# Mutating a helical minibinder against a pyridoxamine 5'-phosphate oxidase family protein

The starting design is an 85-residue minibinder that lays its first two helices across the strands of its target, a pyridoxamine 5'-phosphate oxidase family protein from Actinomycetota. All structures and binding effects described here come from computational prediction, not laboratory measurement.

Target: MLGMMSIAVGLAALAERIDEFGPIAYLVSVSSEGSPHVVSVRTSWEDGRVVVGAGRQTLANAEARPDVTLLWSAPPGSGYCLIVDGTARLLPDAAEPTLGIDPTTGVLHRTPEGDPAEPSCIKLLSPS

Starting design: DEDEDEDEDEERERLFRRFRRAVRNVFDEALEDGGSEEEVEALLEALLIAMRKQFRNHGRPPPNPTYYVDEFRRLVREYMRRRSQ

Predicted structure:
């Protein structure tokens, strides 16, 4: 009974943290040939997923390897960055190519400027 | 067989060069946005974590960060020097 409720709580916590970190993230993907690709993207949170516009290379990478990673850098005064793994898929009916990224993990990771007495990693969403 | 090892080494070097280029691109964006040295170093660490995940998803061992940490710290110093000019 609790698994679906736990996922919903984890997604709500993740959404709040994403809102605190802001809309700009880095999207990390890998091409079918194994080449890493990193681009900055503007994110929004829609229906339990992260939504981003996607350029040609990002689309090709996500089609071949839908497991992607989003990274929000630490805001000023924060000791943590936010790292979200998720599964990307092309959203239909968008005027421009758009990916929906369903989160599978979400963690806060302590930066070098973070307080060493604080946890090095705080899990917000864990795989089920 | 040494030829098999050379193919793996060559492929690892190609992936490392592409990883290094991706890191440099992120730093160049941070320079344009005026990020502080602390923000850039935090971004480097988070990016290394994210890139290790992506290499693992590709089925290759993640790059050993010790072998290229000096290179990335040199990029941070270069970024800060360019920003102060």
């Amino acid at each position: 009974m609790l698994g679906m409720m736990s996922i919903a709580v984890g997604l709500a916590a993740l959404a709040e943290r994403i809102d605190e970190f802001g809309p700009i993230a880095y999207l990390v993907s890998v091409s079918s040939e194994g080449s890493p690709h990193v681009v900055s993207v503007r994110t929004s949170w829609e229906d339990g997923r992260v939504v981003v516009g996607a350029g040609r290379q990002t689309l090709a990478n996500a089609e071949a390897r839908p497991d992607v990673t989003l990274l929000w850098s630490a805001p000023p005064g924060s000791g943590y960055c936010l790292i979200v793994d998720g599964t990307a898929r092309l959203l239909p009916d968008a005027a421009e190519p758009t990916l929906g990224i369903d989160p599978t993990t979400g963690v806060l990771h302590r930066t070098p400027e973070g307080d060493p007495a604080e946890p090095s990693c705080i899990k917000l969403l864990s795989p089920s | 067989d040494e030829d098999e090892d050379e193919d793996e080494d060559e492929e690892r070097e190609r992936l490392f060069r592409r990883f290094r280029r991706a890191v440099r691109n992120v730093f160049d964006e941070a320079l344009e946005d005026g990020g502080s040295e602390e923000e850039v170093e935090a971004l480097l660490e988070a990016l290394l974590i994210a890139m290790r995940k992506q290499f693992r998803n590709h089925g290759r061992p993640p790059p050993n960060p010790t072998y290229y940490v000096d290179e990335f710290r040199r990029l941070v110093r270069e970024y800060m020097r360019r920003r102060s000019q």

Helix 1 of the binder runs along target Pro36, Val38 and Tyr26. Helix 2 covers target Leu71, Ile83 and Val28, with its acidic beginning near target Glu113. Mutations always refer to the binder, and each mutant is compared with the baseline, the best design so far.

## E39R

Once E39R is made, predicted binding stays about the same. Glu39 has no lasting contact, and arginine only grazes target Ser73. The mutation is not kept.

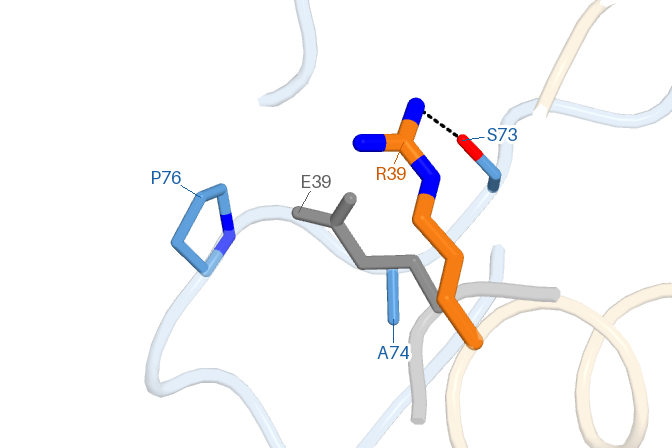
E39R near target Ser73, Ala74 and Pro76, with the old side chain gray, the new one orange and target residues blue. Throughout, dashed lines are the polar contacts of just the one model drawn; a bond that most other predictions lack is treated as absent in the text.

## E29D + E38F + E45D + I49D

The E29D + E38F + E45D + I49D mutant is predicted to bind worse and is discarded. In the baseline, Glu29 hydrogen-bonds to target Ser40, Glu38 and Glu45 meet target Glu113 and Pro112, and Ile49 rests on target Ile83 and His109. The mutant cannot be placed reliably, but a charge against nonpolar Ile83 is one plausible cost.

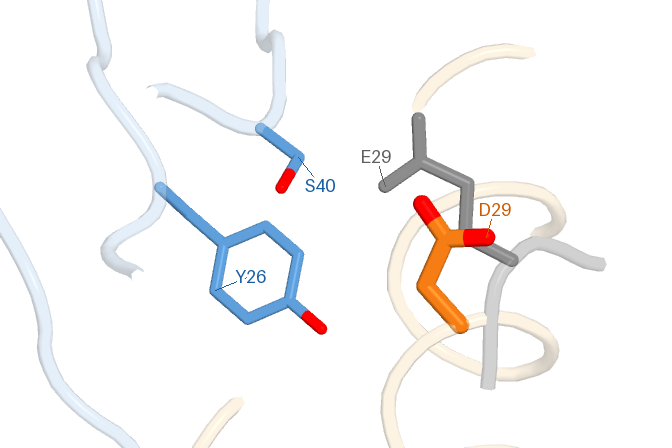
E29D beside target Tyr26 and Ser40.

## A22L + L43M

Calculations indicate that A22L + L43M disfavors complex formation, so the baseline stands. Ala22 originally sits against target Val38, and Leu43 against target Tyr26 and Leu71. Leucine may crowd the space that alanine fits, though the mutant's position is too uncertain to tell.

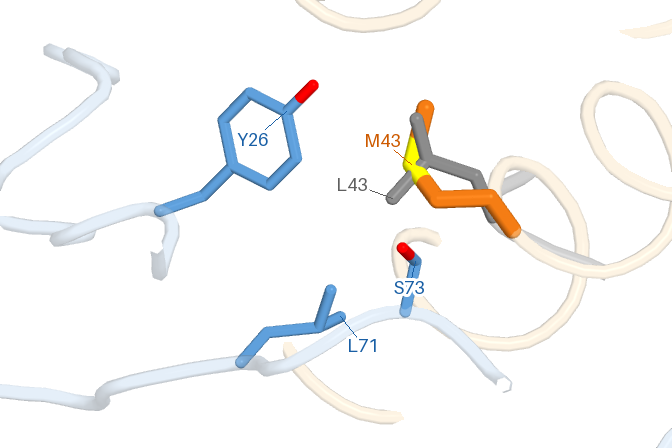
L43M laid onto the earlier pose, with target Tyr26, Leu71 and Ser73.

## A42R + A46E

A42R + A46E strengthens predicted binding and becomes the baseline. Arg42 keeps alanine's contact with target Thr111 and adds a salt bridge to target Glu113, while binder Glu41 no longer sits near that like charge. Glu46 still lies on target Leu71 and Cys81, and now hydrogen-bonds to target Ser73 and the Ala74 backbone. Better charge matching, the new hydrogen bonds or both could account for the gain.

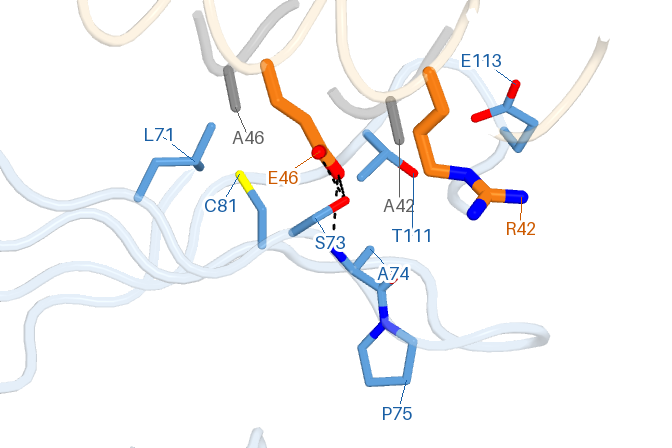
A46E and A42R among target Leu71, Ser73, Ala74, Cys81, Thr111 and Glu113.

## R18H + L47W + I49Q + H58N

The computed consequence of R18H + L47W + I49Q + H58N is a large loss of binding, and the set is dropped. In the baseline, Arg18 and His58 hydrogen-bond to target Ser35 and Arg65, Leu47 touches target Tyr26 and Leu71, and Ile49 covers target Ile83. No dependable pose emerges; bulky tryptophan and polar glutamine may both fit the nonpolar surface poorly.

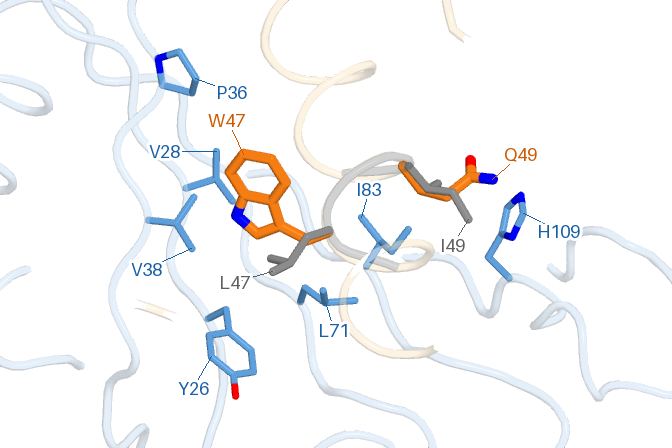
L47W and I49Q with target Tyr26, Val38, Leu71, Ile83 and His109.

## E39W + E46H

With E39W + E46H, predicted binding goes down, and neither mutation is kept. Trp39 gains a contact with target Ala74. His46 retains packing against target Leu71 and Cys81 but loses the hydrogen bonds to Ser73 and Ala74, suggesting that glutamate's carboxylate does more than fill space.

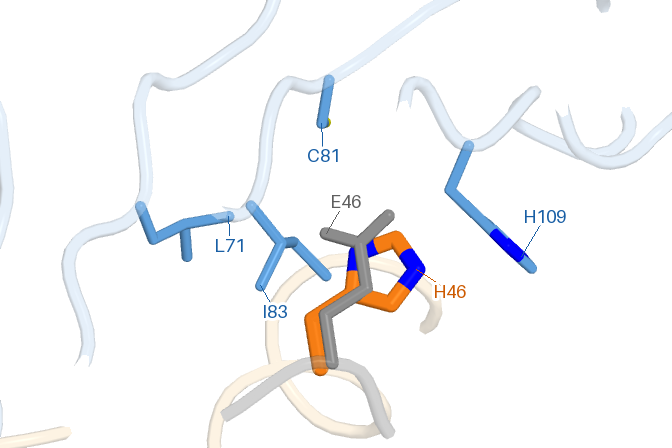
E46H, with the old binder laid onto the new pose, near target Leu71, Cys81, Ile83 and His109.

## L75W

Once L75W is made, the modelled interaction strengthens, giving a new baseline. Neither side chain at this helix 3 position makes steady contact with the target. Binder Arg18 and Ala22 gain packing against target Pro36, so tryptophan may act indirectly, by adjusting how the helices sit.

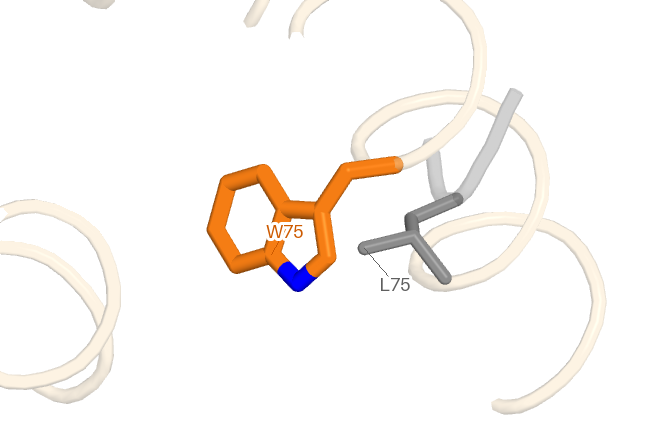
L75W, with the old binder laid onto the new pose and no target residue close enough to draw.

## M51I + Q54L

The M51I + Q54L mutant is judged equivalent in predicted binding and is set aside. The shorter Ile51 keeps target Pro36 but loses Val28 and Val38. Leu54 preserves glutamine's packing while giving up hydrogen bonds to target Thr69 and the Asp67 backbone. New bonds elsewhere, including one from binder Asn57 to target Asp85, may compensate.

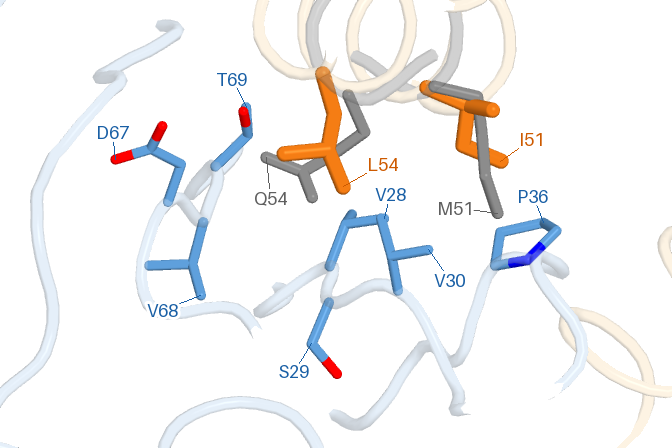
Q54L and M51I with target Val28, Val30, Pro36, Asp67 and Thr69.

## V23L + A30L + H58L

Calculations indicate that V23L + A30L + H58L favors complex formation, and all three carry forward. Leu58, in the loop after helix 2, trades target Arg65 for Pro36, while binder Phe19 gains target Val38. Position 23 still only brushes Val38 and position 30 has no stable contact, so any benefit from them may arise within the binder.

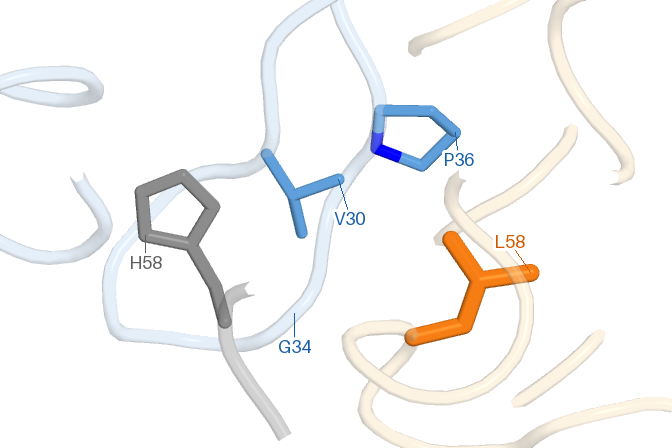
H58L, with the old binder laid onto the new pose, near target Val30, Gly34 and Pro36.

## R18L + F19L + V26Y

R18L + F19L + V26Y greatly weakens predicted binding and is rejected. Leu18 gains packing against target Ser35 and Pro36, but Leu19 loses phenylalanine's contacts with target Pro36, His37 and Val38. Binder Tyr26 keeps target Tyr26 yet loses Val38 and Val39. Its ring may be too large to seat helix 1 as valine does.

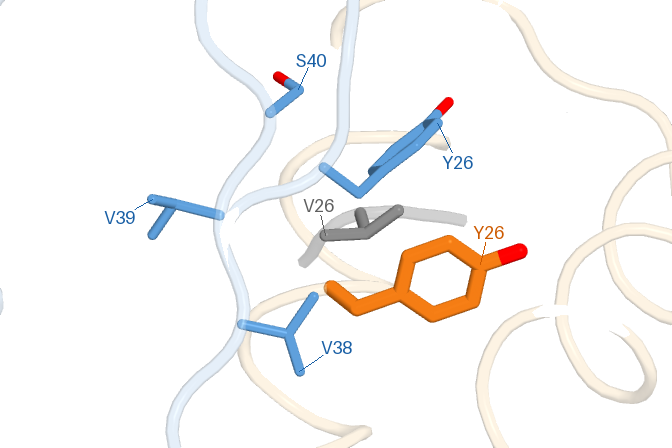
V26Y against target Tyr26, Val38, Val39 and Ser40.

## F19Y + I49P

F19Y + I49P makes no clear difference to computed binding, and the baseline stays. Tyr19 retains only target Pro36, and Pro49 only target His109. Proline usually strains a helix, and modest new packing by binder Glu46 and Met51 does not fully explain the tolerance.

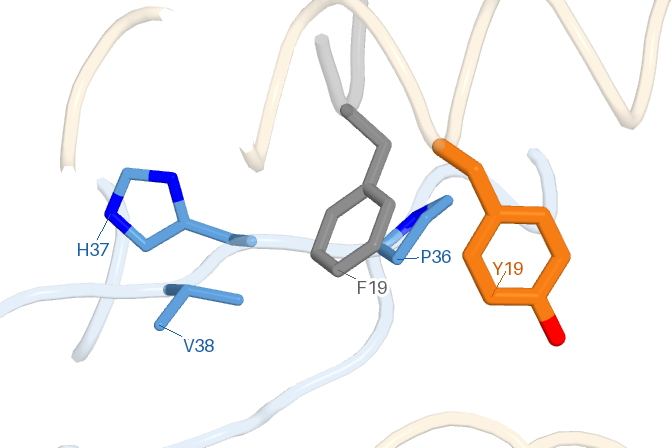
F19Y beside target Pro36, His37 and Val38.

## K53R + Q54L + M80V

With K53R + Q54L + M80V, predicted binding stays put, so none is adopted. Arg53 preserves lysine's salt bridge to target Asp85 but loses target Thr69. Leu54 again exchanges hydrogen bonds for packing, hinting that those bonds are dispensable. Position 80, in helix 3, remains off the interface.

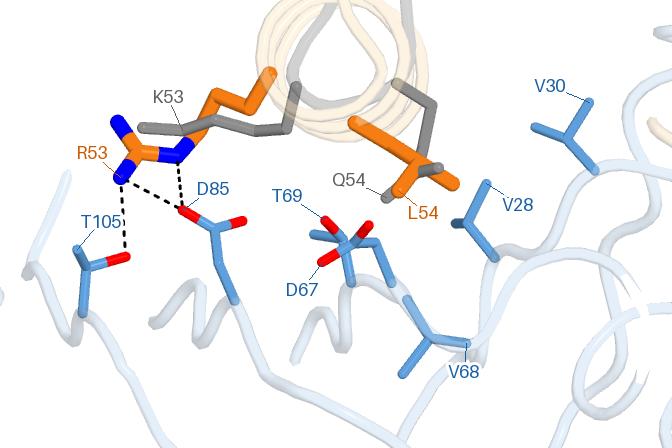
Q54L and K53R with target Val28, Val30, Asp67, Thr69 and Asp85.

## L15Q + A22L + E46K

Once L15Q + A22L + E46K is introduced, the modelled interaction is severely undermined, and the mutant is discarded. Gln15 loses leucine's contact with target Ser35, while Leu22 presses on target Pro36 and His37. Lys46 still bonds to target Ser73 but not to the Ala74 backbone, perhaps because lysine cannot accept a hydrogen bond as glutamate can. Any of the three could contribute.

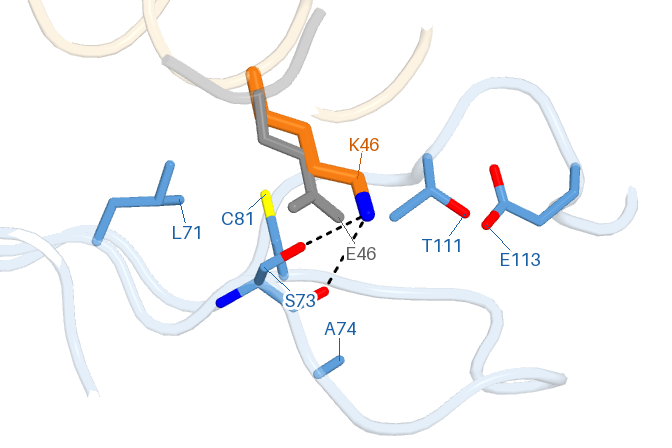
E46K among target Leu71, Ser73, Ala74, Cys81 and Thr111.

## F19M + K53R

The F19M + K53R mutant is predicted to bind better and becomes the baseline. Met19 only skims target Pro36, making less contact than phenylalanine, while binder Phe55 and Leu58 gain target Pro36 and Arg65, respectively. Arg53 keeps the bridge to target Asp85 and adds a hydrogen bond to target Thr105. That bond may help, but K53R also appears in an earlier neutral mutant, so it cannot take sole credit.

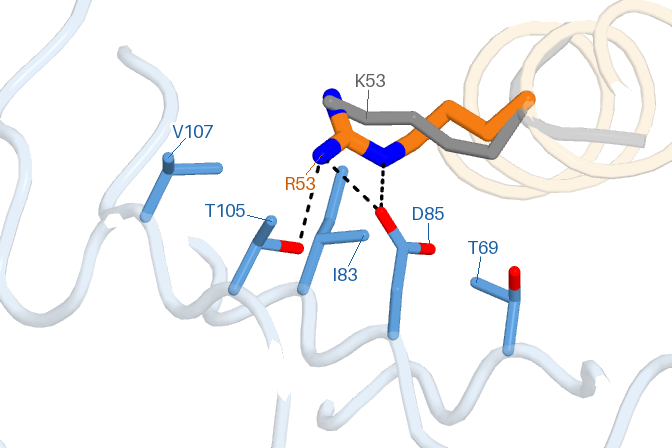
K53R near target Thr69, Ile83, Asp85 and Thr105.

## L43I + E45Y

Calculations indicate that L43I + E45Y is roughly neutral for binding, and it is not retained. Ile43 meets target Tyr26 just as leucine does. Tyr45 lies against target Pro112, which glutamate scarcely reaches, but this extra loop contact apparently adds little.

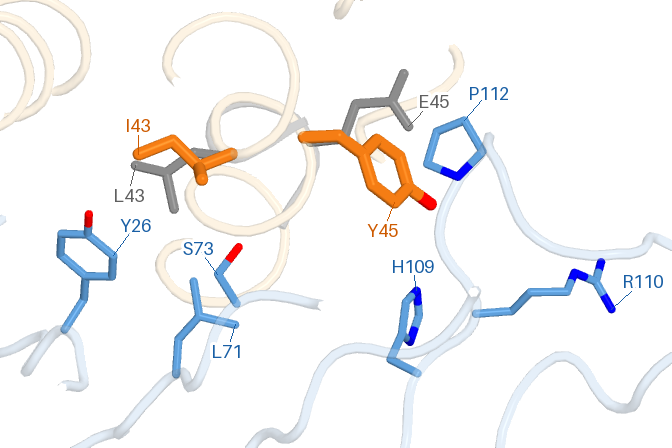
L43I and E45Y with target Tyr26, Leu71, His109 and Pro112.

## D33Q + R53Y + Q54A + N57R

D33Q + R53Y + Q54A + N57R strengthens predicted binding and is kept. Tyr53 gives up the salt bridge and hydrogen bond of arginine to spread over target Ile83, Asp85, Val107 and His109. Whereas Asn57 hardly reaches the target, Arg57 forms salt bridges with target Asp67 and Asp85 and hydrogen-bonds to the backbone of Val68 and Gly86.

Ala54 retains only target Val28, and position 33 stays out of contact. A reasonable reading is that charge pairing moves one helical turn along, freeing position 53 for aromatic packing.

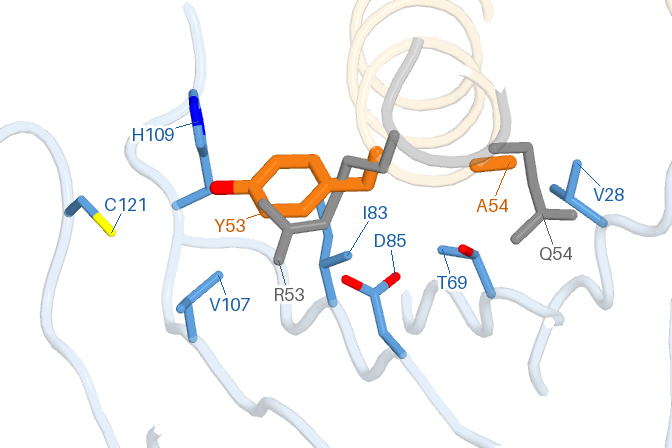
R53Y and Q54A with target Val28, Ile83, Asp85, Val107 and His109.

## The resulting design

This last mutant is the best overall and is predicted to bind far better than the start. It carries F19M + V23L + A30L + D33Q + A42R + A46E + K53Y + Q54A + N57R + H58L + L75W, and its interface is modelled with confidence.

Final design: DEDEDEDEDEERERLFRRMRRALRNVFDELLEQGGSEEEVERLLEELLIAMRYAFRRLGRPPPNPTYYVDEFRRWVREYMRRRSQ

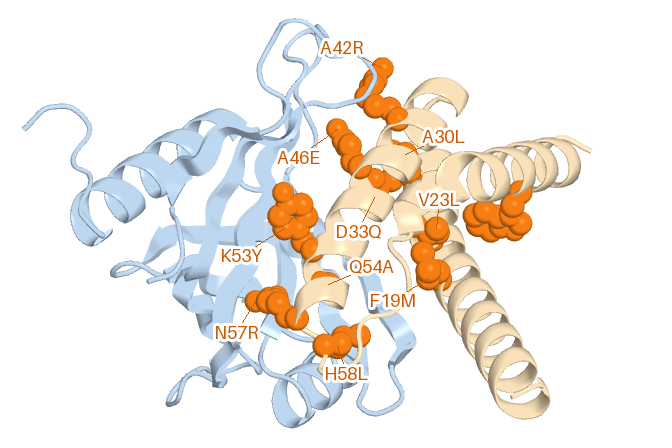
The final complex, with the target pale blue, the binder pale orange and side chains that differ from the start as orange spheres.

## What the predictions favor

The predictions favor a nonpolar face against the target's strands, supplied by binder Val26, Leu43, Leu47, Ile49, Met51 and Phe55. Polar anchors flank it: glutamate at 46 for target Ser73 and Ala74, and arginine at 57 for target Asp67 and Asp85, accompanied by an aromatic residue at 53 and a small one at 54. Tryptophan at 75 helps from outside the interface. Arginine at 42 and leucine at 58 belong to improved mutants, although the Arg42 salt bridge is absent from the final model.

Changes to avoid, on the evidence of combined mutations only, are histidine or lysine at 46, aspartate or glutamine at 49, and added bulk at 22, 26 or 47.